How does a small antibody hold on to a surface that is part grease and part charge? The site here, on the archaeal signal recognition particle 19 kDa protein, mixes leucine, phenylalanine and methionine with lysines and glutamates, on helices and the loops beside them. A binder has to cover the nonpolar parts without stranding a charge away from water.

The target sequence is: MSDKRVVIWPTYLDKRASRKEGRRVPRRLSVKSPKLDEIRKALEKLGFEPEIESDKAYPRRWWEGGGRITVQNVNSKGELLRAVAMKIKEMRSQ

The starting binder, a nanobody, is: QVQLVESGGGVVQPGRSLRLSCAASGSISNIEVMGWYRQAPGKQRELVASILVDFGVTNYADSVKGRFTISRDNSKNTMYLQMNSLKPEDTAVYYCYAREGTSASSGSGEPAIYWGQGTQVTVSS

This is the structural model for those sequences.
């Protein structure tokens, strides 16, 4: 069966990023300057087992580095990204 | 304050199918994640499948991907696990599981976690 590996870059969730710069979540649902560790914690709180790849860089923003996260066996990347963004907002309001 | 009741377990031959059900009742509006864990004799409890209630995102253990399907019927507050192509290594007690969202824990506490009592699935020739 195909491996549904989902790659999550922080820029996907970043309110400061345009879609051209890599944002994949509507700006109203996005968060400002999401941290890799926040994404990891959000995924863990949602019941996933994320893997951190800290030596990777987003192609269009490679000079910023910052790593990425992968999650296996997920049926919808778009819904997952929205869930993670909203969970980070919830975590920050604690 | 949340009750989870599993059903559908049994004894089956390898290659056959079973469908587990988990009926949820009580204060279920704050449940964020539901899923199934299993525990085989002498082993630790392991995740089988989960679903994000509001988003429909599913997650499966590698050992069951392609064979098991998790789903929910919102009208009945019931979650299902369709288990196809069962193997002897799937033999375990299967537990329904639910976790509340962070907001339900009074803002800063750990989210409440609920477990069912378990249903036995035995796959043997």
């Amino acid at each position: 069966m195909s491996d549904k590996r989902v790659v999550i870059w922080p820029t996907y969730l970043d309110k400061r990023a345009s879609r051209k710069e890599g944002r994949r979540v509507p700006r109203r649902l996005s968060v400002k300057s999401p941290k890799l560790d926040e994404i990891r914690k959000a995924l863990e709180k949602l019941g996933f087992e994320p893997e951190i790849e800290s030596d990777k860089a987003y192609p269009r923003r490679w000079w910023e580095g910052g790593g990425r996260i992968t999650v296996q066996n997920v049926n919808s990347k778009g819904e997952l990204l929205r869930a993670v963004a909203m969970k980070i907002k919830e975590m920050r309001s604690q | 304050q949340v009750q989870l009741v599993e059903s559908g377990g049994g004894v089956v031959q390898p290659g056959r199918s079973l469908r587990l059900s988990c009926a949820a009742s009580g204060s279920i509006s704050n449940i964020e994640v539901m899923g199934w864990y299993r525990q085989a004799p002498g082993k630790q409890r392991e995740l089988v499948a989960s679903i994000l209630v509001d988003f429909g995102v599913t997650n499966y253990a590698d050992s069951v991907k392609g064979r098991f399907t998790i789903s929910r019927d919102n009208s009945k507050n019931t979650m299902y696990l369709q288990m196809n192509s069962l193997k002897p290594e799937d033999t375990a007690v299967y537990y329904c599981y639910a976790r509340e969202g962070t907001s339900a824990s009074s803002g800063s506490g750990e989210p409440a976690i609920y477990w069912g009592q378990g249903t036995q699935v035995t796959v043997s020739s």

Nothing here has been tested at the bench: the structures and all effects on binding are computer predictions. Residues are numbered sequentially along each chain, with no antibody numbering scheme. Each design is compared with the baseline, the best design up to that point.

## V57I in CDR2

The binder's Val57 rests against the target's Phe48, Glu79 and Leu80. Is the V57I variant a stronger binder? No, it is predicted to be weaker.

The model cannot place this variant with confidence, so there are no new contacts to read. Isoleucine is just one carbon larger than valine, which suggests a spot with little spare room.

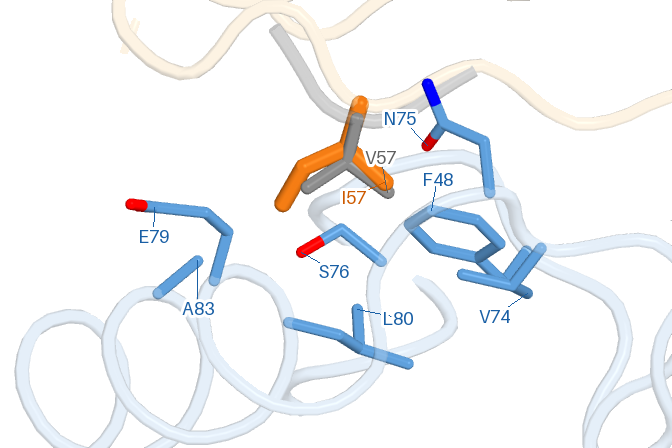
V57I near the target's Phe48, Glu79 and Leu80, with the old side chain in gray, the new one in orange and target residues in blue. Dashes in these pictures mark polar contacts in a single prediction; the text follows the consensus of the predictions, so the two can differ.

## G107S in CDR3

Gly107 of the binder only grazes the target's Gln94. Does G107S damage the interface? No, predicted binding holds.

Serine finds no lasting partner on the target. Its hydroxyl probably stays in water, and we keep the starting design.

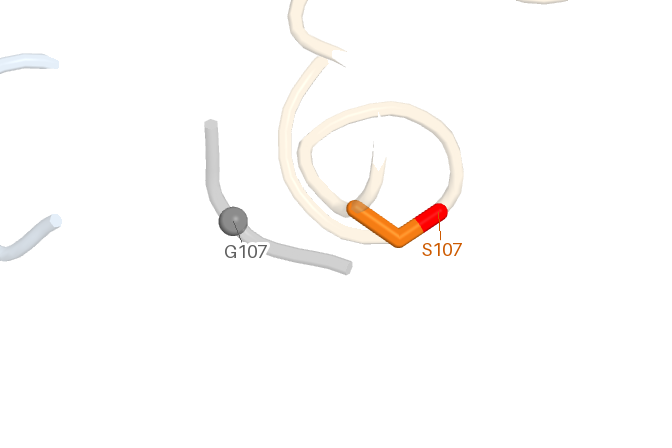
G107S, with the old binder laid onto the new pose and no target residue near enough to draw.

## G107R in CDR3

Say we engineer G107R, putting a long, positive side chain where glycine brushes the target's Gln94. Gain, loss, or no real change? The model sees no real change.

Arginine makes no steady contact either. Elsewhere, the binder's framework Lys65 settles against the target's Asp3, with no evident benefit.

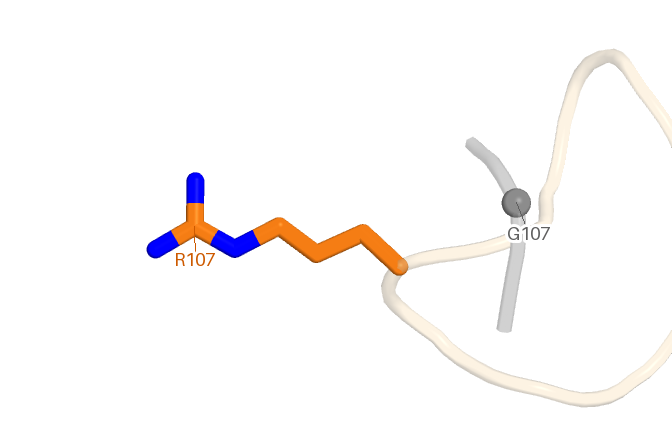
G107R, with the old binder laid onto the new pose and no target residue in range.

## T58S in CDR2

The binder's Thr58 lies against the target's Asn75 and hydrogen bonds to it through the backbone. How would binding shift with T58S? It would probably stay where it is.

Serine gives up the packing but keeps the backbone bond and adds further hydrogen bonding to Asn75. The trade may be even, or the backbone may do most of the work. Threonine stays.

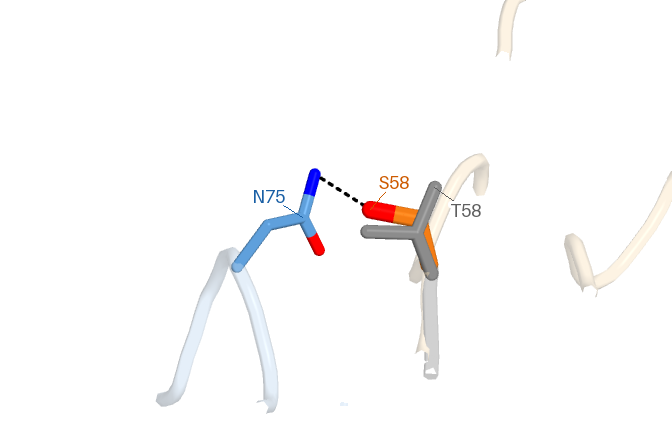
T58S beside the target's Asn75.

## F55T in CDR2

The ring of the binder's Phe55 lies across Arg82, Ala83 and Met86 on a target helix. Would F55T bind better or worse than the baseline? Worse, the model predicts.

No reliable pose emerges. A flat ring can cover methionine, alanine and the carbon stem of arginine together, and small, polar threonine probably leaves much of that surface bare.

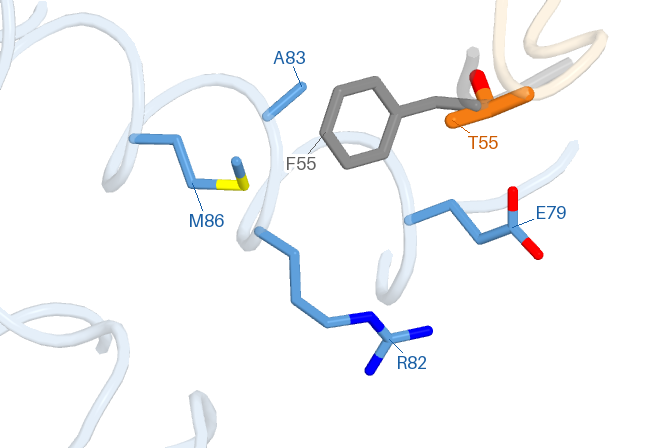
F55T with the target's Glu79, Arg82, Ala83 and Met86.

## F55V in CDR2

F55V puts a small but fully nonpolar side chain in place of the ring that covers the target's Arg82, Ala83 and Met86. Is this a stronger binder? No, it is expected to be weaker.

Again the placement is uncertain. Valine is shaped like threonine but has no hydroxyl, so the two results point to lost size and shape more than to polarity.

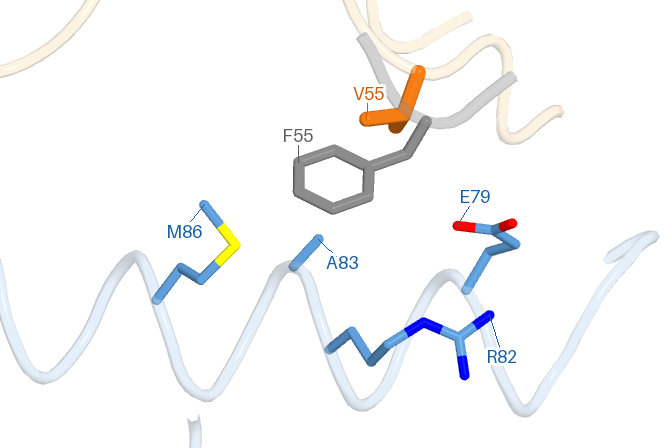
F55V with the target's Glu79, Arg82, Ala83 and Met86.

## T102S in CDR3

The binder's Thr102 sits at the fringe of the target's Lys87, Glu90 and Gln94. Does T102S harm the interface? No, binding likely holds.

Serine still only skims Lys87 and Glu90, while the binder's Arg99 picks up packing against the target's Lys45. Threonine's methyl group seems to add little, and the baseline stands.

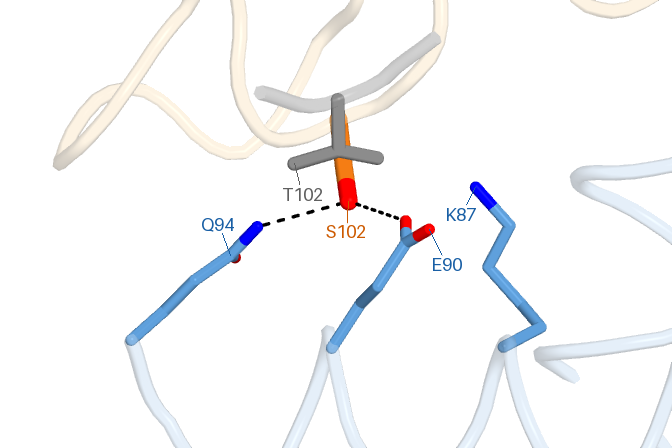
T102S near the target's Lys87, Glu90 and Gln94.

## G107T in CDR3

Suppose G107T puts a branched side chain at the glycine that just reaches the target's Gln94. Do we gain, lose, or stay level? Predicted binding stays level.

Like serine and arginine, threonine forms no persistent contact. This part of the loop appears to lie outside the working interface.

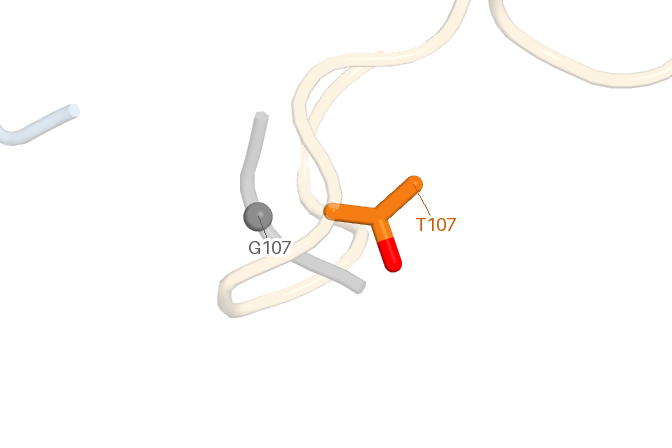
G107T, with the old binder laid onto the new pose and no target residue close enough to show.

## T102E in CDR3

T102E brings a longer, negative side chain to where threonine lightly touches the target's Lys87, Glu90 and Gln94. How would binding respond? It is predicted to strengthen greatly, and this design becomes the baseline.

Glu102 packs against the target's Lys45 and Lys87 and forms a salt bridge with Lys45. Glutamate plausibly supplies both the reach and the charge that threonine and serine lack.

Contacts shift elsewhere too. The binder's Val57 now meets the target's Val74, while framework residues Tyr60, Asp62 and Lys65 lose their hydrogen bonds to the target's Asn73. Those bonds appear to be dispensable.

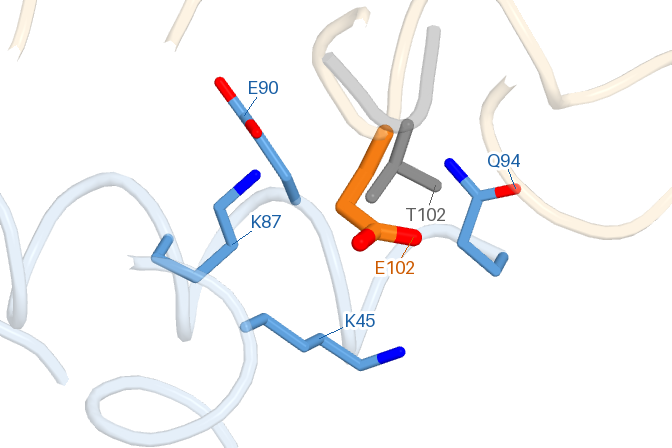
T102E among the target's Lys45, Lys87, Glu90 and Gln94.

## G101R in CDR3

Next door, the binder's Gly101 makes glancing contact with the target's Lys87. Would G101R bind better or worse than the new baseline? The prediction is worse.

Arginine only brushes Lys87 and Glu90. The framework hydrogen bonds to the target's Asn73 return and Val57 loses its contact with Val74, undoing the shift seen with T102E. A positive charge near Lys87, or the loss of glycine's flexibility, may unsettle the loop.

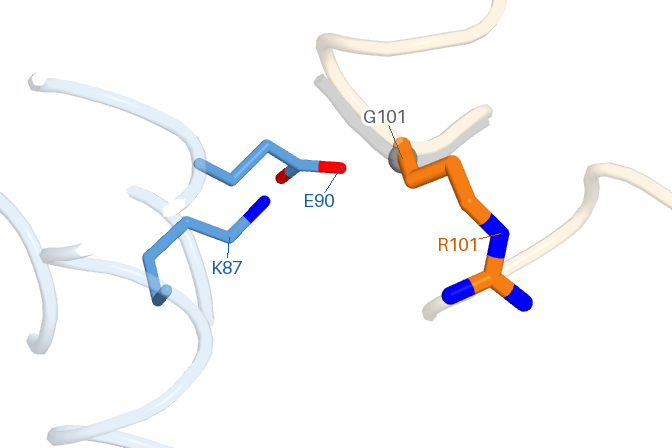
G101R near the target's Lys87 and Glu90.

## R99K in CDR3

The binder's Arg99 hydrogen bonds to the backbone of the target's Lys45. Does R99K, which keeps the positive charge, damage the interface? Yes, binding likely suffers.

Lysine makes the same hydrogen bond, so the contacts do not explain the loss. Arginine's broad, flat tip may hold the geometry better, but that is a guess.

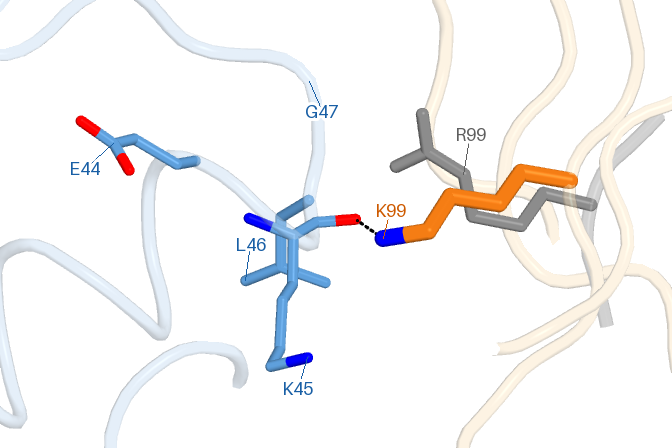
R99K by the target's Glu44, Lys45, Leu46 and Gly47.

## V57Q in CDR2

In this baseline, the binder's Val57 nestles against the target's Val74, Glu79 and Leu80. Say we make V57Q: gain, loss, or no real change? The model predicts a large loss.

It finds no convincing way to dock the variant. Glutamine is longer and polar, and its amide may be poorly satisfied beside valine and leucine.

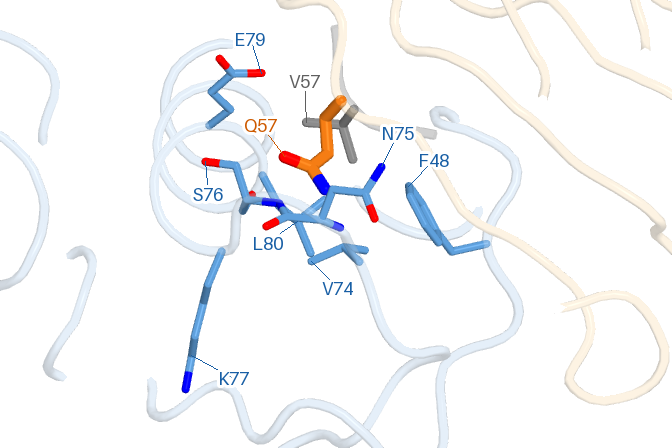
V57Q with target residues including Phe48, Val74, Glu79 and Leu80.

## E32T in CDR1

The binder's Glu32 packs against the target's Leu46 and forms a salt bridge with Lys87, though it also lies near the like-charged Glu90. Which way would E32T move binding? It would likely weaken sharply.

The variant has no dependable pose. Threonine removes the repulsion from Glu90, but also the charge and length needed to pair with Lys87, and that pairing seems to matter much more.

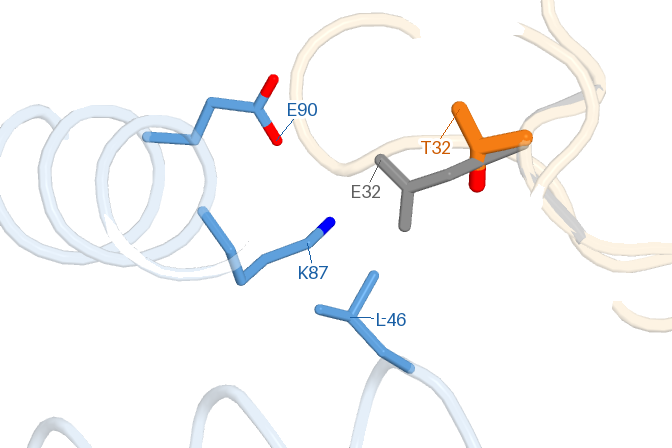
E32T laid onto the earlier design's pose, with the target's Leu46, Lys87 and Glu90.

## V57S in CDR2

V57S puts a smaller, polar residue where valine meets the target's Val74, Glu79 and Leu80. Does it bind better or worse than the baseline? Far worse, according to the model.

The binder's position is again unresolved. Serine should fit easily, so crowding is an unlikely cause. More probably it leaves a gap where valine supplied nonpolar contact.

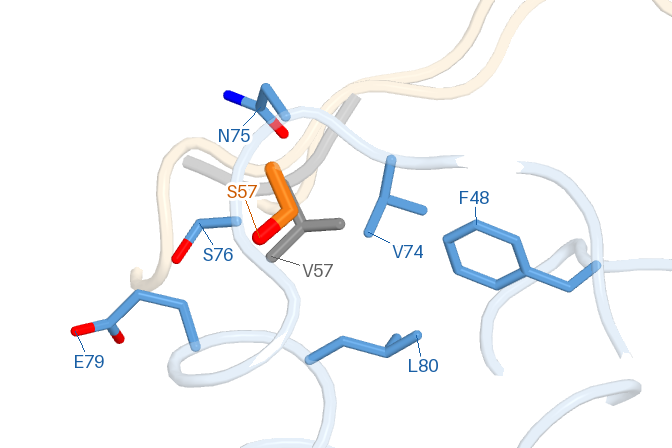
V57S laid onto the earlier design's pose, with target residues including Val74, Glu79 and Leu80.

## V33I in CDR1

The binder's Val33 packed against the target's Leu46 at the start, but in the current baseline it hardly reaches it. Is the V33I variant a stronger binder? Yes, it is predicted to be stronger, and it becomes the baseline.

Ile33 packs against Leu46, its extra carbon apparently closing the gap. The same swap was unfavorable at position 57, where valine was already in close contact, so the value of added bulk seems to depend on the room available.

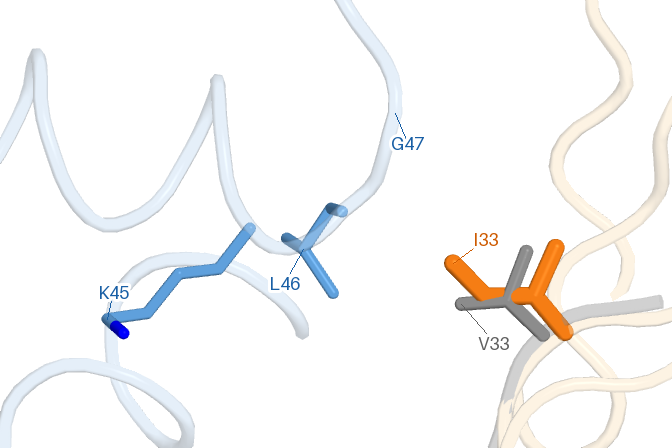
V33I beside the target's Lys45, Leu46 and Gly47.

## V57Y in CDR2

V57Y sets an aromatic ring where the binder's valine touches the target's Val74, Glu79 and Leu80. Does it hurt the interface? Yes, predicted binding suffers badly.

No trustworthy pose is found, and the ring is probably too bulky. Together with isoleucine, glutamine and serine, it suggests that this spot selects for both valine's size and its nonpolar character.

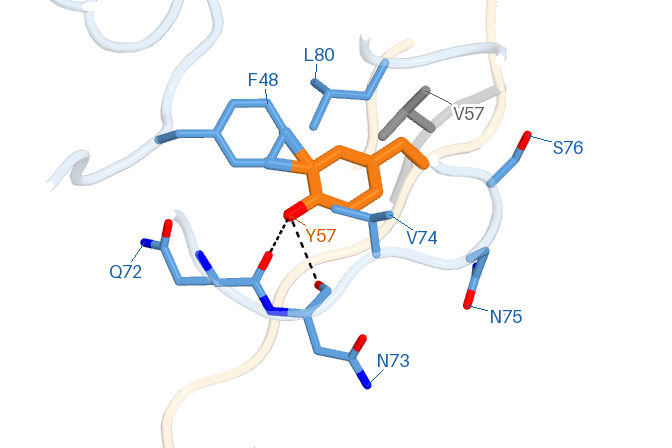
V57Y with target residues including Phe48, Val74, Asn75 and Leu80.

## What this target wants

The best design carries V33I+T102E: QVQLVESGGGVVQPGRSLRLSCAASGSISNIEIMGWYRQAPGKQRELVASILVDFGVTNYADSVKGRFTISRDNSKNTMYLQMNSLKPEDTAVYYCYAREGESASSGSGEPAIYWGQGTQVTVSS

It is predicted to bind far better than the starting nanobody, although confidence in its modelled interface is only moderate.

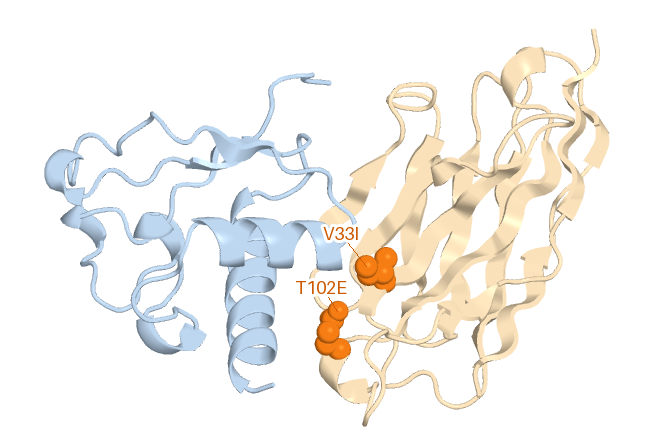
The final complex, with the target in pale blue, the binder in pale orange and the side chains changed from the start as orange spheres.

The predictions favor acidic side chains long enough to reach the target's lysines. In the final model, the binder's Glu32 pairs with Lys87, and Glu102 with both Lys45 and Lys87, even though each sits near the target's Glu90.

They also favor nonpolar side chains matched to their spaces: the binder's Ile33 against Leu46, Phe55 across Arg82, Ala83 and Met86, and Val57 against Val74, Glu79 and Leu80. Arginine is preferred to lysine at binder position 99, where it bonds to the backbone of the target's Lys45. Position 58 holds the target's Asn75 with either threonine or serine, and position 107 is indifferent to everything tried.

The changes to avoid, on these predictions, are shrinking the ring at 55, making 57 larger or more polar, trading the acid at 32 for threonine, and putting arginine at 101, beside the target's Lys87.